Fitting a nanobody to a pathogenicity island protein from Ureibacillus sinduriensis

This site posed a problem of mixed chemistry. Its strands offered aliphatic and aromatic side chains interspersed with glutamates, while the neighbouring loops carried arginines, a lysine and a histidine. A binder had to cover the greasy surface and still accommodate charges of both signs.

The target was a pathogenicity island protein from Ureibacillus sinduriensis, possibly a single domain of it: MEALEHDEMARVNGLLIGITGLLYTCSVNRNSAVYIELINNEWVAWSETYESHKRNKYIKSKTIASGSTFEYVLSKLKRYLENIKKNAFALKR

The starting binder was a 116-residue nanobody: EVKLVESGGGLVQPGGSLRLSCAASGSLSSLLFVGWYRQTPGKQRDLVADINSNGSPYYGDSVKGRFTISRDNTKNTVYLQMNSLKPEDTAVYYCYGGISPSREYWGQGTQVTVSS

Folding the sequences together gives this model.
Amino acid sequence: MEALEHDEMARVNGLLIGITGLLYTCSVNRNSAVYIELINNEWVAWSETYESHKRNKYIKSKTIASGSTFEYVLSKLKRYLENIKKNAFALKR
Amino acid sequence: EVKLVESGGGLVQPGGSLRLSCAASGSLSSLLFVGWYRQTPGKQRDLVADINSNGSPYYGDSVKGRFTISRDNTKNTVYLQMNSLKPEDTAVYYCYGGISPSREYWGQGTQVTVSS
């Protein structure tokens, strides 16, 4: 039951369901993606940046948030995504 | 879990075309990325093309302009249209994809041979 609720919250917010109840993902651009995963009974959101042609060889990993509830970590991830979109467009003038 | 099965390989003359297909047994829409590598004997697998979940394609320099990757989520299939084929395109082509970079799936490979 809880797993299906998290799946639906992820889907509504534009995340892919990688593993039901455990892992949700989203591409940011060609070379980066973000994740929420249940690890050791804690939800963790992080980002990864890759070499342009080697998806399994990342250059940088950054923790965005962690917490005991999916809703909290999802809210932090959403804010993170909005901030990087805002900064990208602001630099264009 | 996702299983990937390639088809469409074969023998073709230089300048010809082939269309490779990769059928997914699980939902293609769960994959963060999906694409194609190729390998000649004794060499490392080279990335040919891939496409991420938002539809942004990437092409290796040697195939850019000649190959086109596409995905059809309703048919659960990824395609590689290969035009203007050259002898150096001869290789085993592997479909690959993943839910994350560390959680990848690979097909069995399909042989493409470009020879007169």
């Amino acid at each position: 039951m809880e797993a299906l609720e998290h799946d639906e919250m992820a889907r509504v917010n534009g995340l892919l369901i990688g593993i039901t109840g455990l892992l949700y993902t989203c591409s940011v651009n060609r070379n980066s993606a973000v994740y929420i995963e249940l690890i050791n009974n804690e939800w963790v959101a992080w980002s990864e940046t890759y070499e342009s042609h080697k998806r399994n060889k990342y250059i940088k990993s950054k923790t965005i948030a962690s917490g005991s509830t999916f809703e909290y970590v999802l809210s932090k991830l959403k804010r993170y995504l909005e901030n990087i979109k805002k900064n990208a467009f602001a630099l264009k003038r | 879990e996702v299983k990937l099965v390639e088809s469409g390989g074969g023998l073709v003359q230089p300048g010809g075309s082939l269309r490779l297909s990769c059928a997914a047994s699980g939902s293609l829409s769960s994959l963060l990325f999906v694409g194609w590598y190729r390998q000649t004997p004794g060499k490392q697998r080279d990335l040919v093309a891939d496409i991420n979940s938002n539809g942004s394609p990437y092409y290796g320099d040697s195939v850019k302009g000649r190959f086109t990757i596409s995905r059809d989520n309703t048919k659960n299939t990824v395609y590689l249209q290969m035009n203007s084929l050259k002898p150096e395109d001869t290789a085993v082509y592997y479909c690959y994809g993943g839910i994350s970079p560390s959680r990848e799936y690979w097909g069995q490979g399909t042989q493409v041979t470009v020879s007169s």

All structures and outcomes here were computed, and none was measured. Residues are numbered sequentially along each chain, without an antibody numbering scheme. Each trial made one replacement in the parent, meaning the best design up to that point.

The first trial tested R103->H in the binder's CDR3, and the predicted effect on binding was strongly unfavorable. The arginine had formed a salt bridge with target E37, on a strand. With histidine, the nanobody could not be placed with confidence. A shorter, mostly uncharged side chain probably could not maintain that pairing, and the parent was retained.

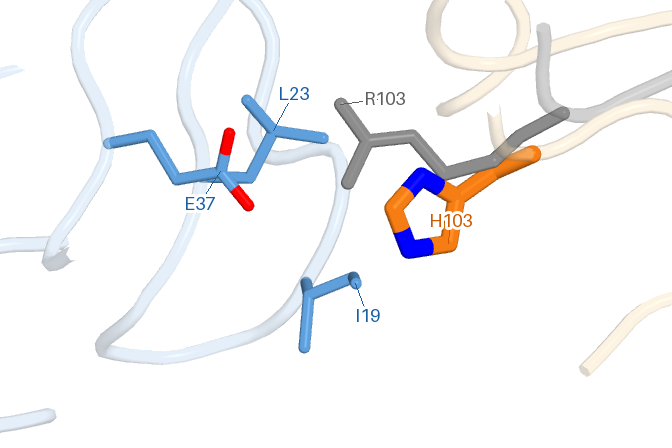
R103->H beside target I19, L23 and E37, with the old side chain in gray, the new one in orange and target residues in blue. These views use one predicted model apiece and draw its polar contacts as dashes; the description keeps to bonds found in a majority of the models.

The S53->D variant, altered in CDR2, was expected to bind more tightly than the parent. Serine had rested against target L16 and hydrogen-bonded to target S27. Aspartate kept both interactions and added a hydrogen bond to the S27 backbone, plausibly because a carboxylate offers two acceptor oxygens. Elsewhere, binder S30 gained a hydrogen bond to the backbone of target I17 and binder S100 settled against target Y35, while binder L47 left target H53. This variant became the parent.

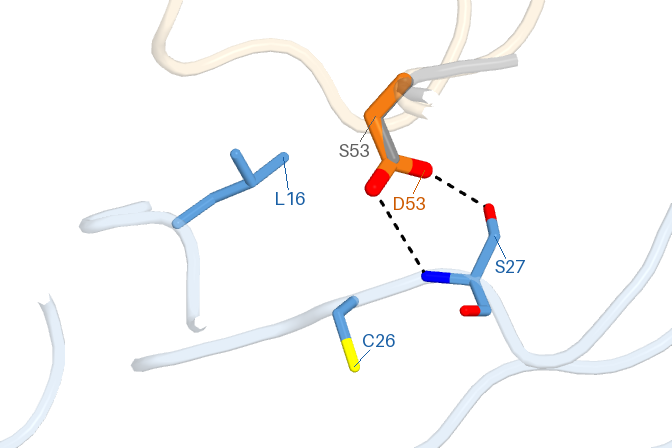
S53->D with target L16, C26 and S27.

Given Y58->K in CDR2, the binder was predicted to bind about as well as before. Tyrosine had lain against the target loop residues R30 and H53, with a hydrogen bond to the latter. Lysine kept the R30 contact and hydrogen-bonded to target N31 instead. Binder N52 and N54 picked up hydrogen bonds around target S27 and N29, but binder D50 lost its salt bridge to R30 and binder S30 its bond to target I17. Gains and losses apparently cancelled, and tyrosine stayed.

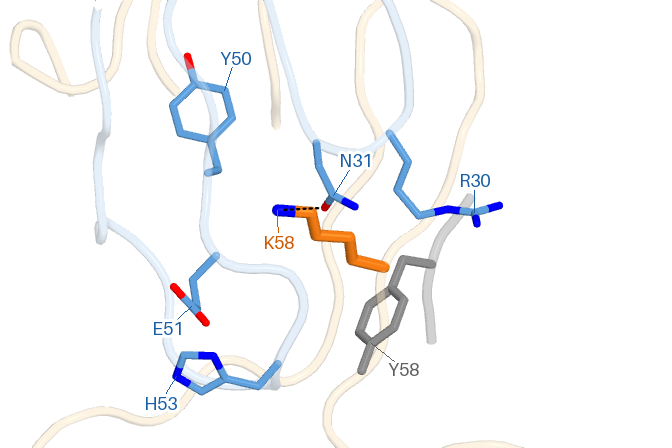
Y58->K among target R30, N31, Y50, E51 and H53.

For P101->D in CDR3, the prediction was much weaker binding. Proline had packed against target Y35 and Y50, whereas the aspartate variant gave no reliable binding geometry. A carboxylate was probably a poor match for two aromatic rings with target E48 close by. The replacement was dropped.

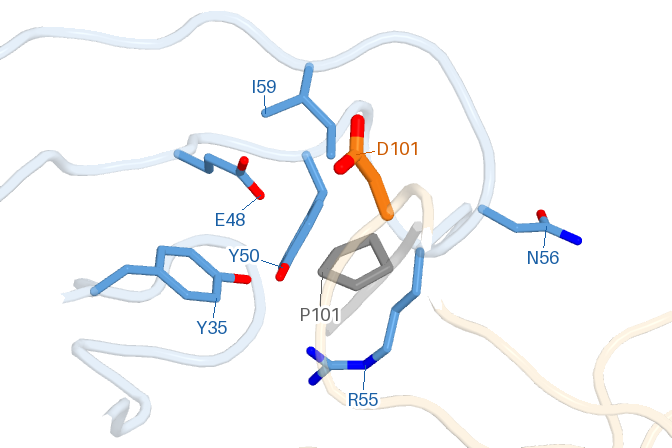
P101->D near target Y35, E48, Y50, R55, N56 and I59.

The modelled interaction suffered with I99->L, also in CDR3. Isoleucine had covered a nonpolar strand patch made of target G18, I19 and L23, and leucine reached only G18 and I19. Binder P101 also traded target Y50 for target E48 and Y58, and binder R103 touched target I19. Since the two isomers differ in where they branch, the patch seemed sensitive to shape. Isoleucine was kept.

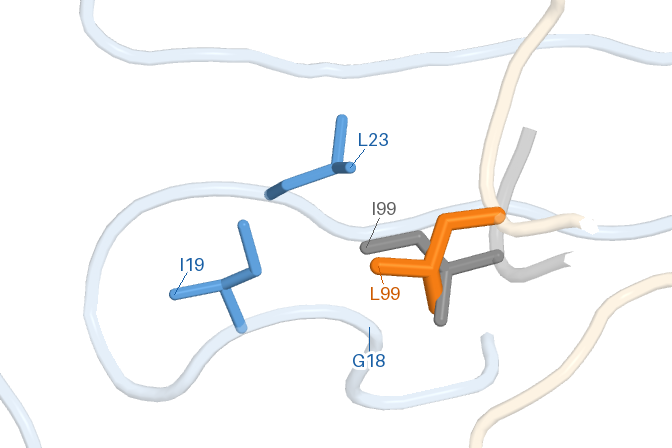
I99->L against target G18, I19 and L23.

The next trial examined R103->E, and the computed effect was strongly unfavorable. The replacement put a negative charge where arginine had paired with target E37, and no dependable complex emerged. Repulsion on top of a lost salt bridge was the likely cause, and the parent stood.

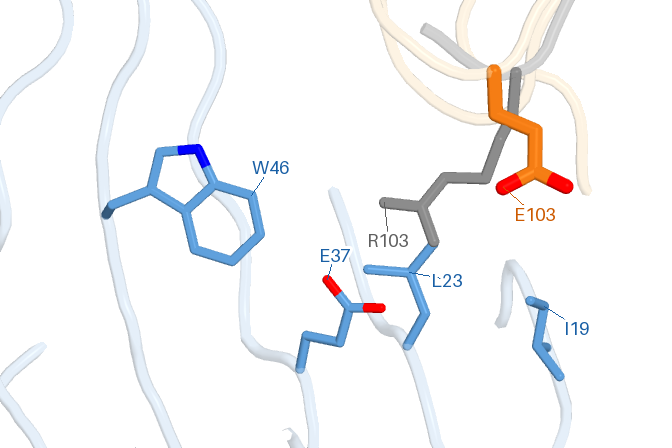
R103->E with target I19, L23, E37 and W46.

The S29->K variant in CDR1 was expected to bind about as tightly as the parent. Serine had only grazed target L16, and lysine did the same. A position at the rim presumably left room for a long, charged side chain but offered it no partner. It was not carried forward.

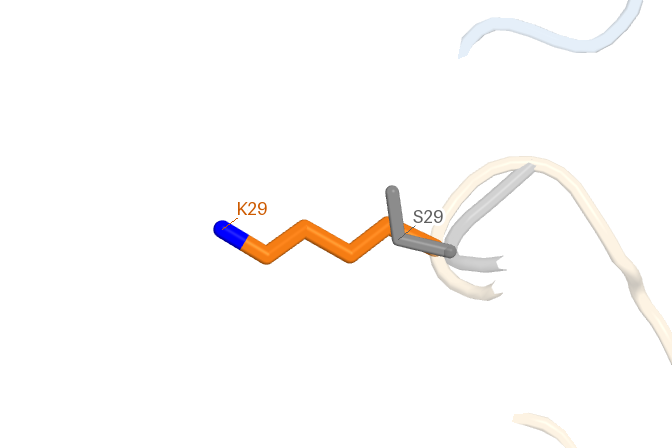
S29->K, with no target residue near enough to be drawn.

With P101->F, the binder was predicted to bind the target better. Where proline had touched target Y35 and Y50, phenylalanine packed against target N31, S32, A33, E48, Y50 and R55, and its backbone hydrogen-bonded to Y35 and E48. Binder S102 also gained a hydrogen bond to E48, although binder D50 lost its salt bridge to R55. The ring probably filled space that proline had left empty, and replacing proline also restored a backbone NH. Aspartate had offered that NH too, so the large nonpolar side chain seemed essential to the gain. The new parent carried S53->D/P101->F.

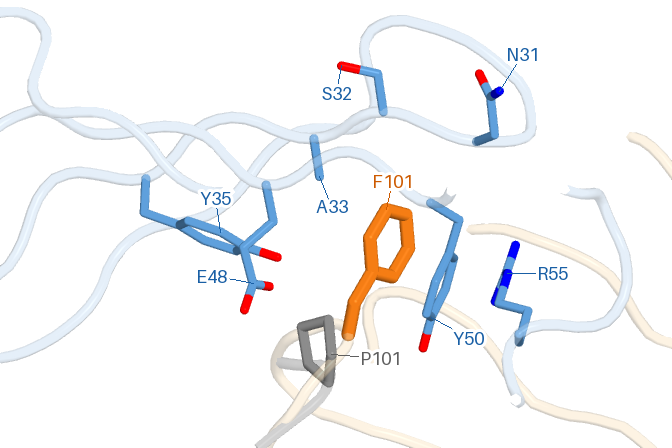
P101->F among target N31, S32, A33, Y35, E48, Y50 and R55.

For Y58->F, predicted binding was essentially unchanged. Phenylalanine lay against target R30 and H53 just as tyrosine did in this parent, which suggested that the hydroxyl contributed little. Tyrosine remained.

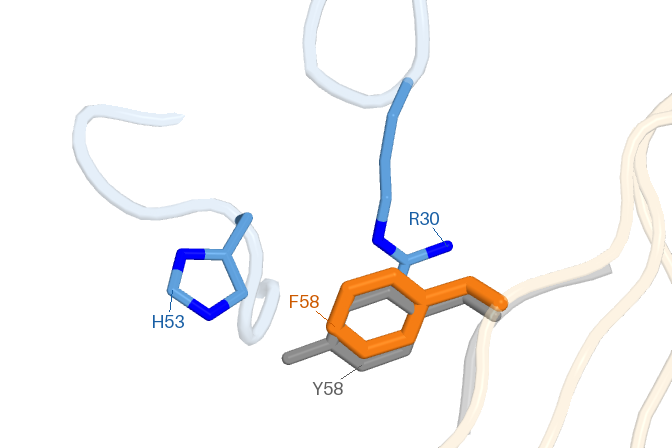
Y58->F beside target R30 and H53.

The modelled interaction was largely unaffected by N52->Q in CDR2. Asparagine had made only glancing contact with target S27, while the longer glutamine hydrogen-bonded to the backbone of target N29. An exposed hydrogen bond often just replaces one to water, which may be why this one brought no clear advantage. The parent was unchanged.

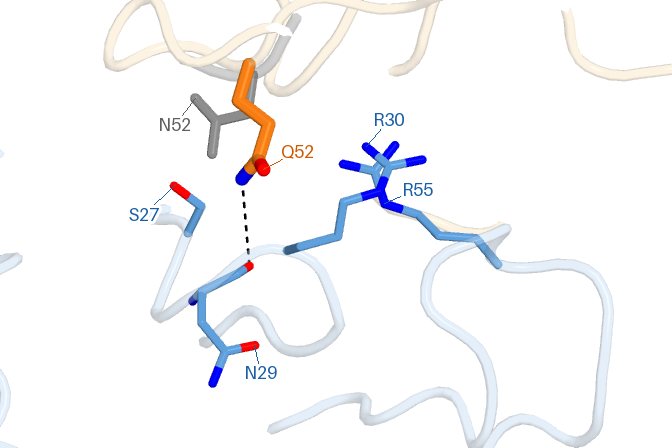
N52->Q with target S27, N29, R30 and R55.

Y58->D was evaluated next, and the prediction was unfavorable. Tyrosine had spanned target R30 and H53, but aspartate touched only R30 and formed no salt bridge with it. The nearby positive charge apparently did not make up for the smaller packing surface, and the variant was set aside.

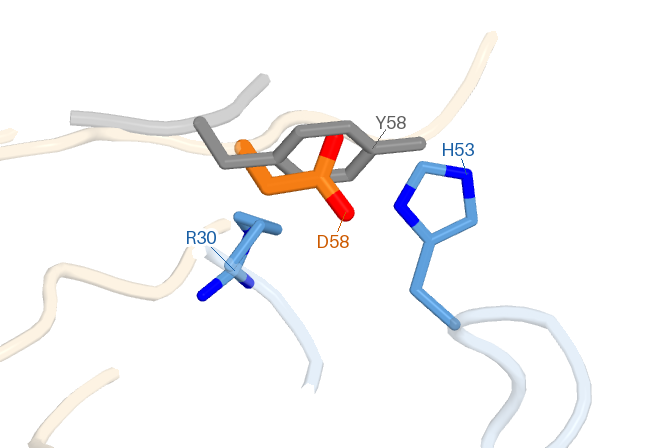
Y58->D beside target R30 and H53.

The R103->V variant was expected to bind less tightly than the parent. The salt bridge to target E37 disappeared, valine found no lasting contact, and the backbone of binder F101 lost its hydrogen bond to target E48. Binder D50 regained its salt bridge to target R55 and binder D53 bonded to the backbone of target S27, but these evidently fell short of compensating. Arginine was kept.

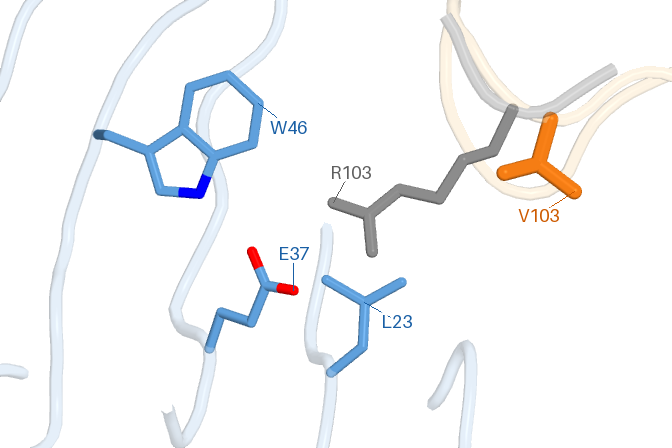
R103->V near target L23, E37 and W46.

Given Y58->N, the binder was predicted to bind worse. Like aspartate, asparagine kept target R30 and lost H53. Binder I99 also slipped off target G18, while binder E104 gained a salt bridge to target K57. Because the neutral amide also fared poorly, short length seemed a better explanation than charge. Lysine had given up H53 without a net cost, perhaps because it could reach target N31. The parent stood.

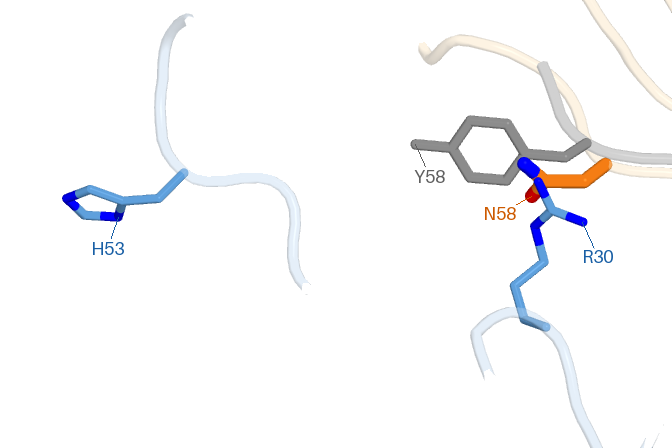
Y58->N beside target R30 and H53.

For I99->F, the prediction was much weaker binding. Phenylalanine touched the same target residues as isoleucine, G18, I19 and L23, and binder S30 gained contact with G18. These contacts did not account for the loss, although the rigid ring may have fitted the patch badly. The replacement was discarded.

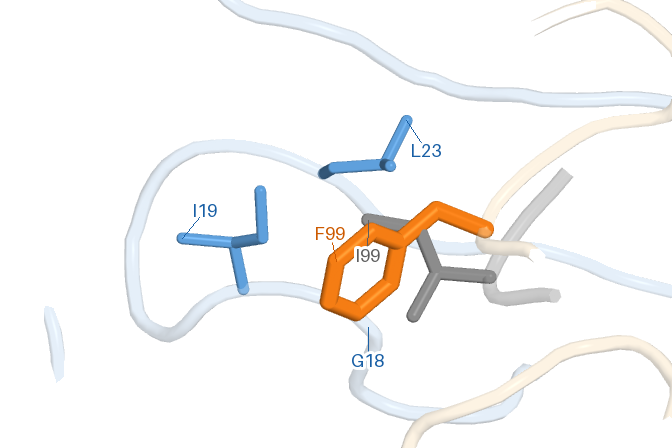
I99->F against target G18, I19 and L23.

The modelled interaction suffered heavily with I99->N. Asparagine retained target L23 but lost G18 and I19, and binder S30 gave up its hydrogen bond to the backbone of target I17 while coming to rest on G18. A small polar amide was probably unable to cover this nonpolar surface. Isoleucine again stayed.

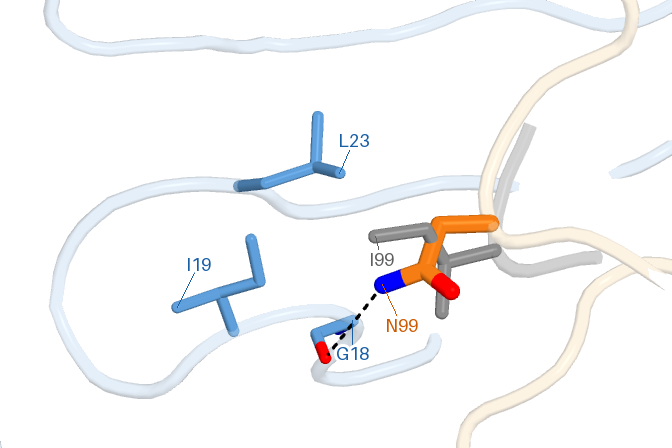
I99->N against target G18, I19 and L23.

R103->Y was tested, and its computed effect on binding was unfavorable. Tyrosine lost the salt bridge to target E37 and made no persistent contact of its own. As with valine, binder D50 recovered target R55 while binder F101 lost its backbone bond to target E48. Bulk apparently could not substitute for a long, positively charged side chain, so arginine remained.

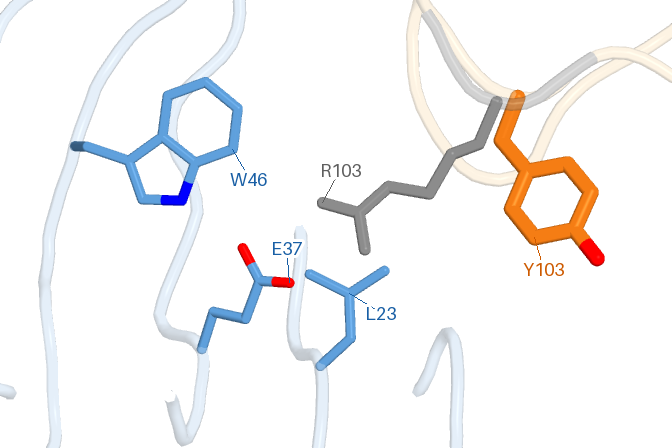
R103->Y near target L23, E37 and W46.

The L31->E variant in CDR1 was expected to bind less tightly than the parent. Both leucine and glutamate merely brushed target L16, so the contacts left the result unexplained. Leucine may have helped support the loop, but that was conjecture. The replacement was not kept.

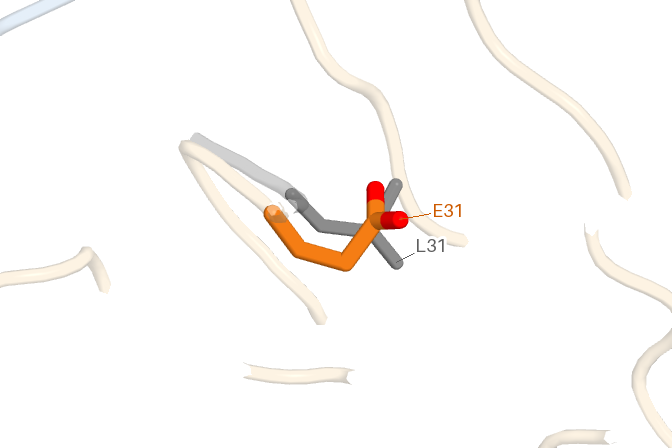
L31->E, with no target residue near enough to be drawn.

The best design overall carried S53->D/P101->F and was predicted to bind far better than the starting nanobody, with moderate confidence in its modelled interface.

Its sequence was: EVKLVESGGGLVQPGGSLRLSCAASGSLSSLLFVGWYRQTPGKQRDLVADINDNGSPYYGDSVKGRFTISRDNTKNTVYLQMNSLKPEDTAVYYCYGGISFSREYWGQGTQVTVSS

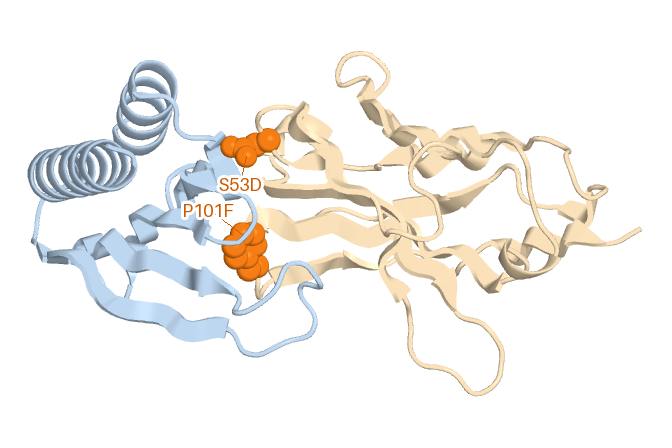
The whole final complex, with the target in pale blue, the binder in pale orange and the side chains that differ from the start as orange spheres.

On this target, the predictions favored an interface built around three CDR3 side chains. Binder position 99 needed isoleucine over target G18, I19 and L23, where even leucine was a step down. Position 101 did best with a large aromatic ring near target A33, Y50 and R55, with its backbone bonded to Y35 and E48. Position 103 needed arginine opposite target E37.

In CDR2, the predictions favored aspartate at binder position 53 to hydrogen-bond with target S27, and at 58 an aromatic ring against target R30 and H53, with lysine tolerated. Binder L32 on target C26, S27 and A33, binder F33 on target R55, and the salt bridge from binder D50 to target R30 supported the modelled interface but were never varied. Binder positions 29 and 52 accepted the polar replacements tried without benefit. The changes to avoid in the binder were acids at 31, 101 or 103, short polar side chains at 58, a polar or aromatic residue at 99, and anything that gave up the salt bridge to target E37.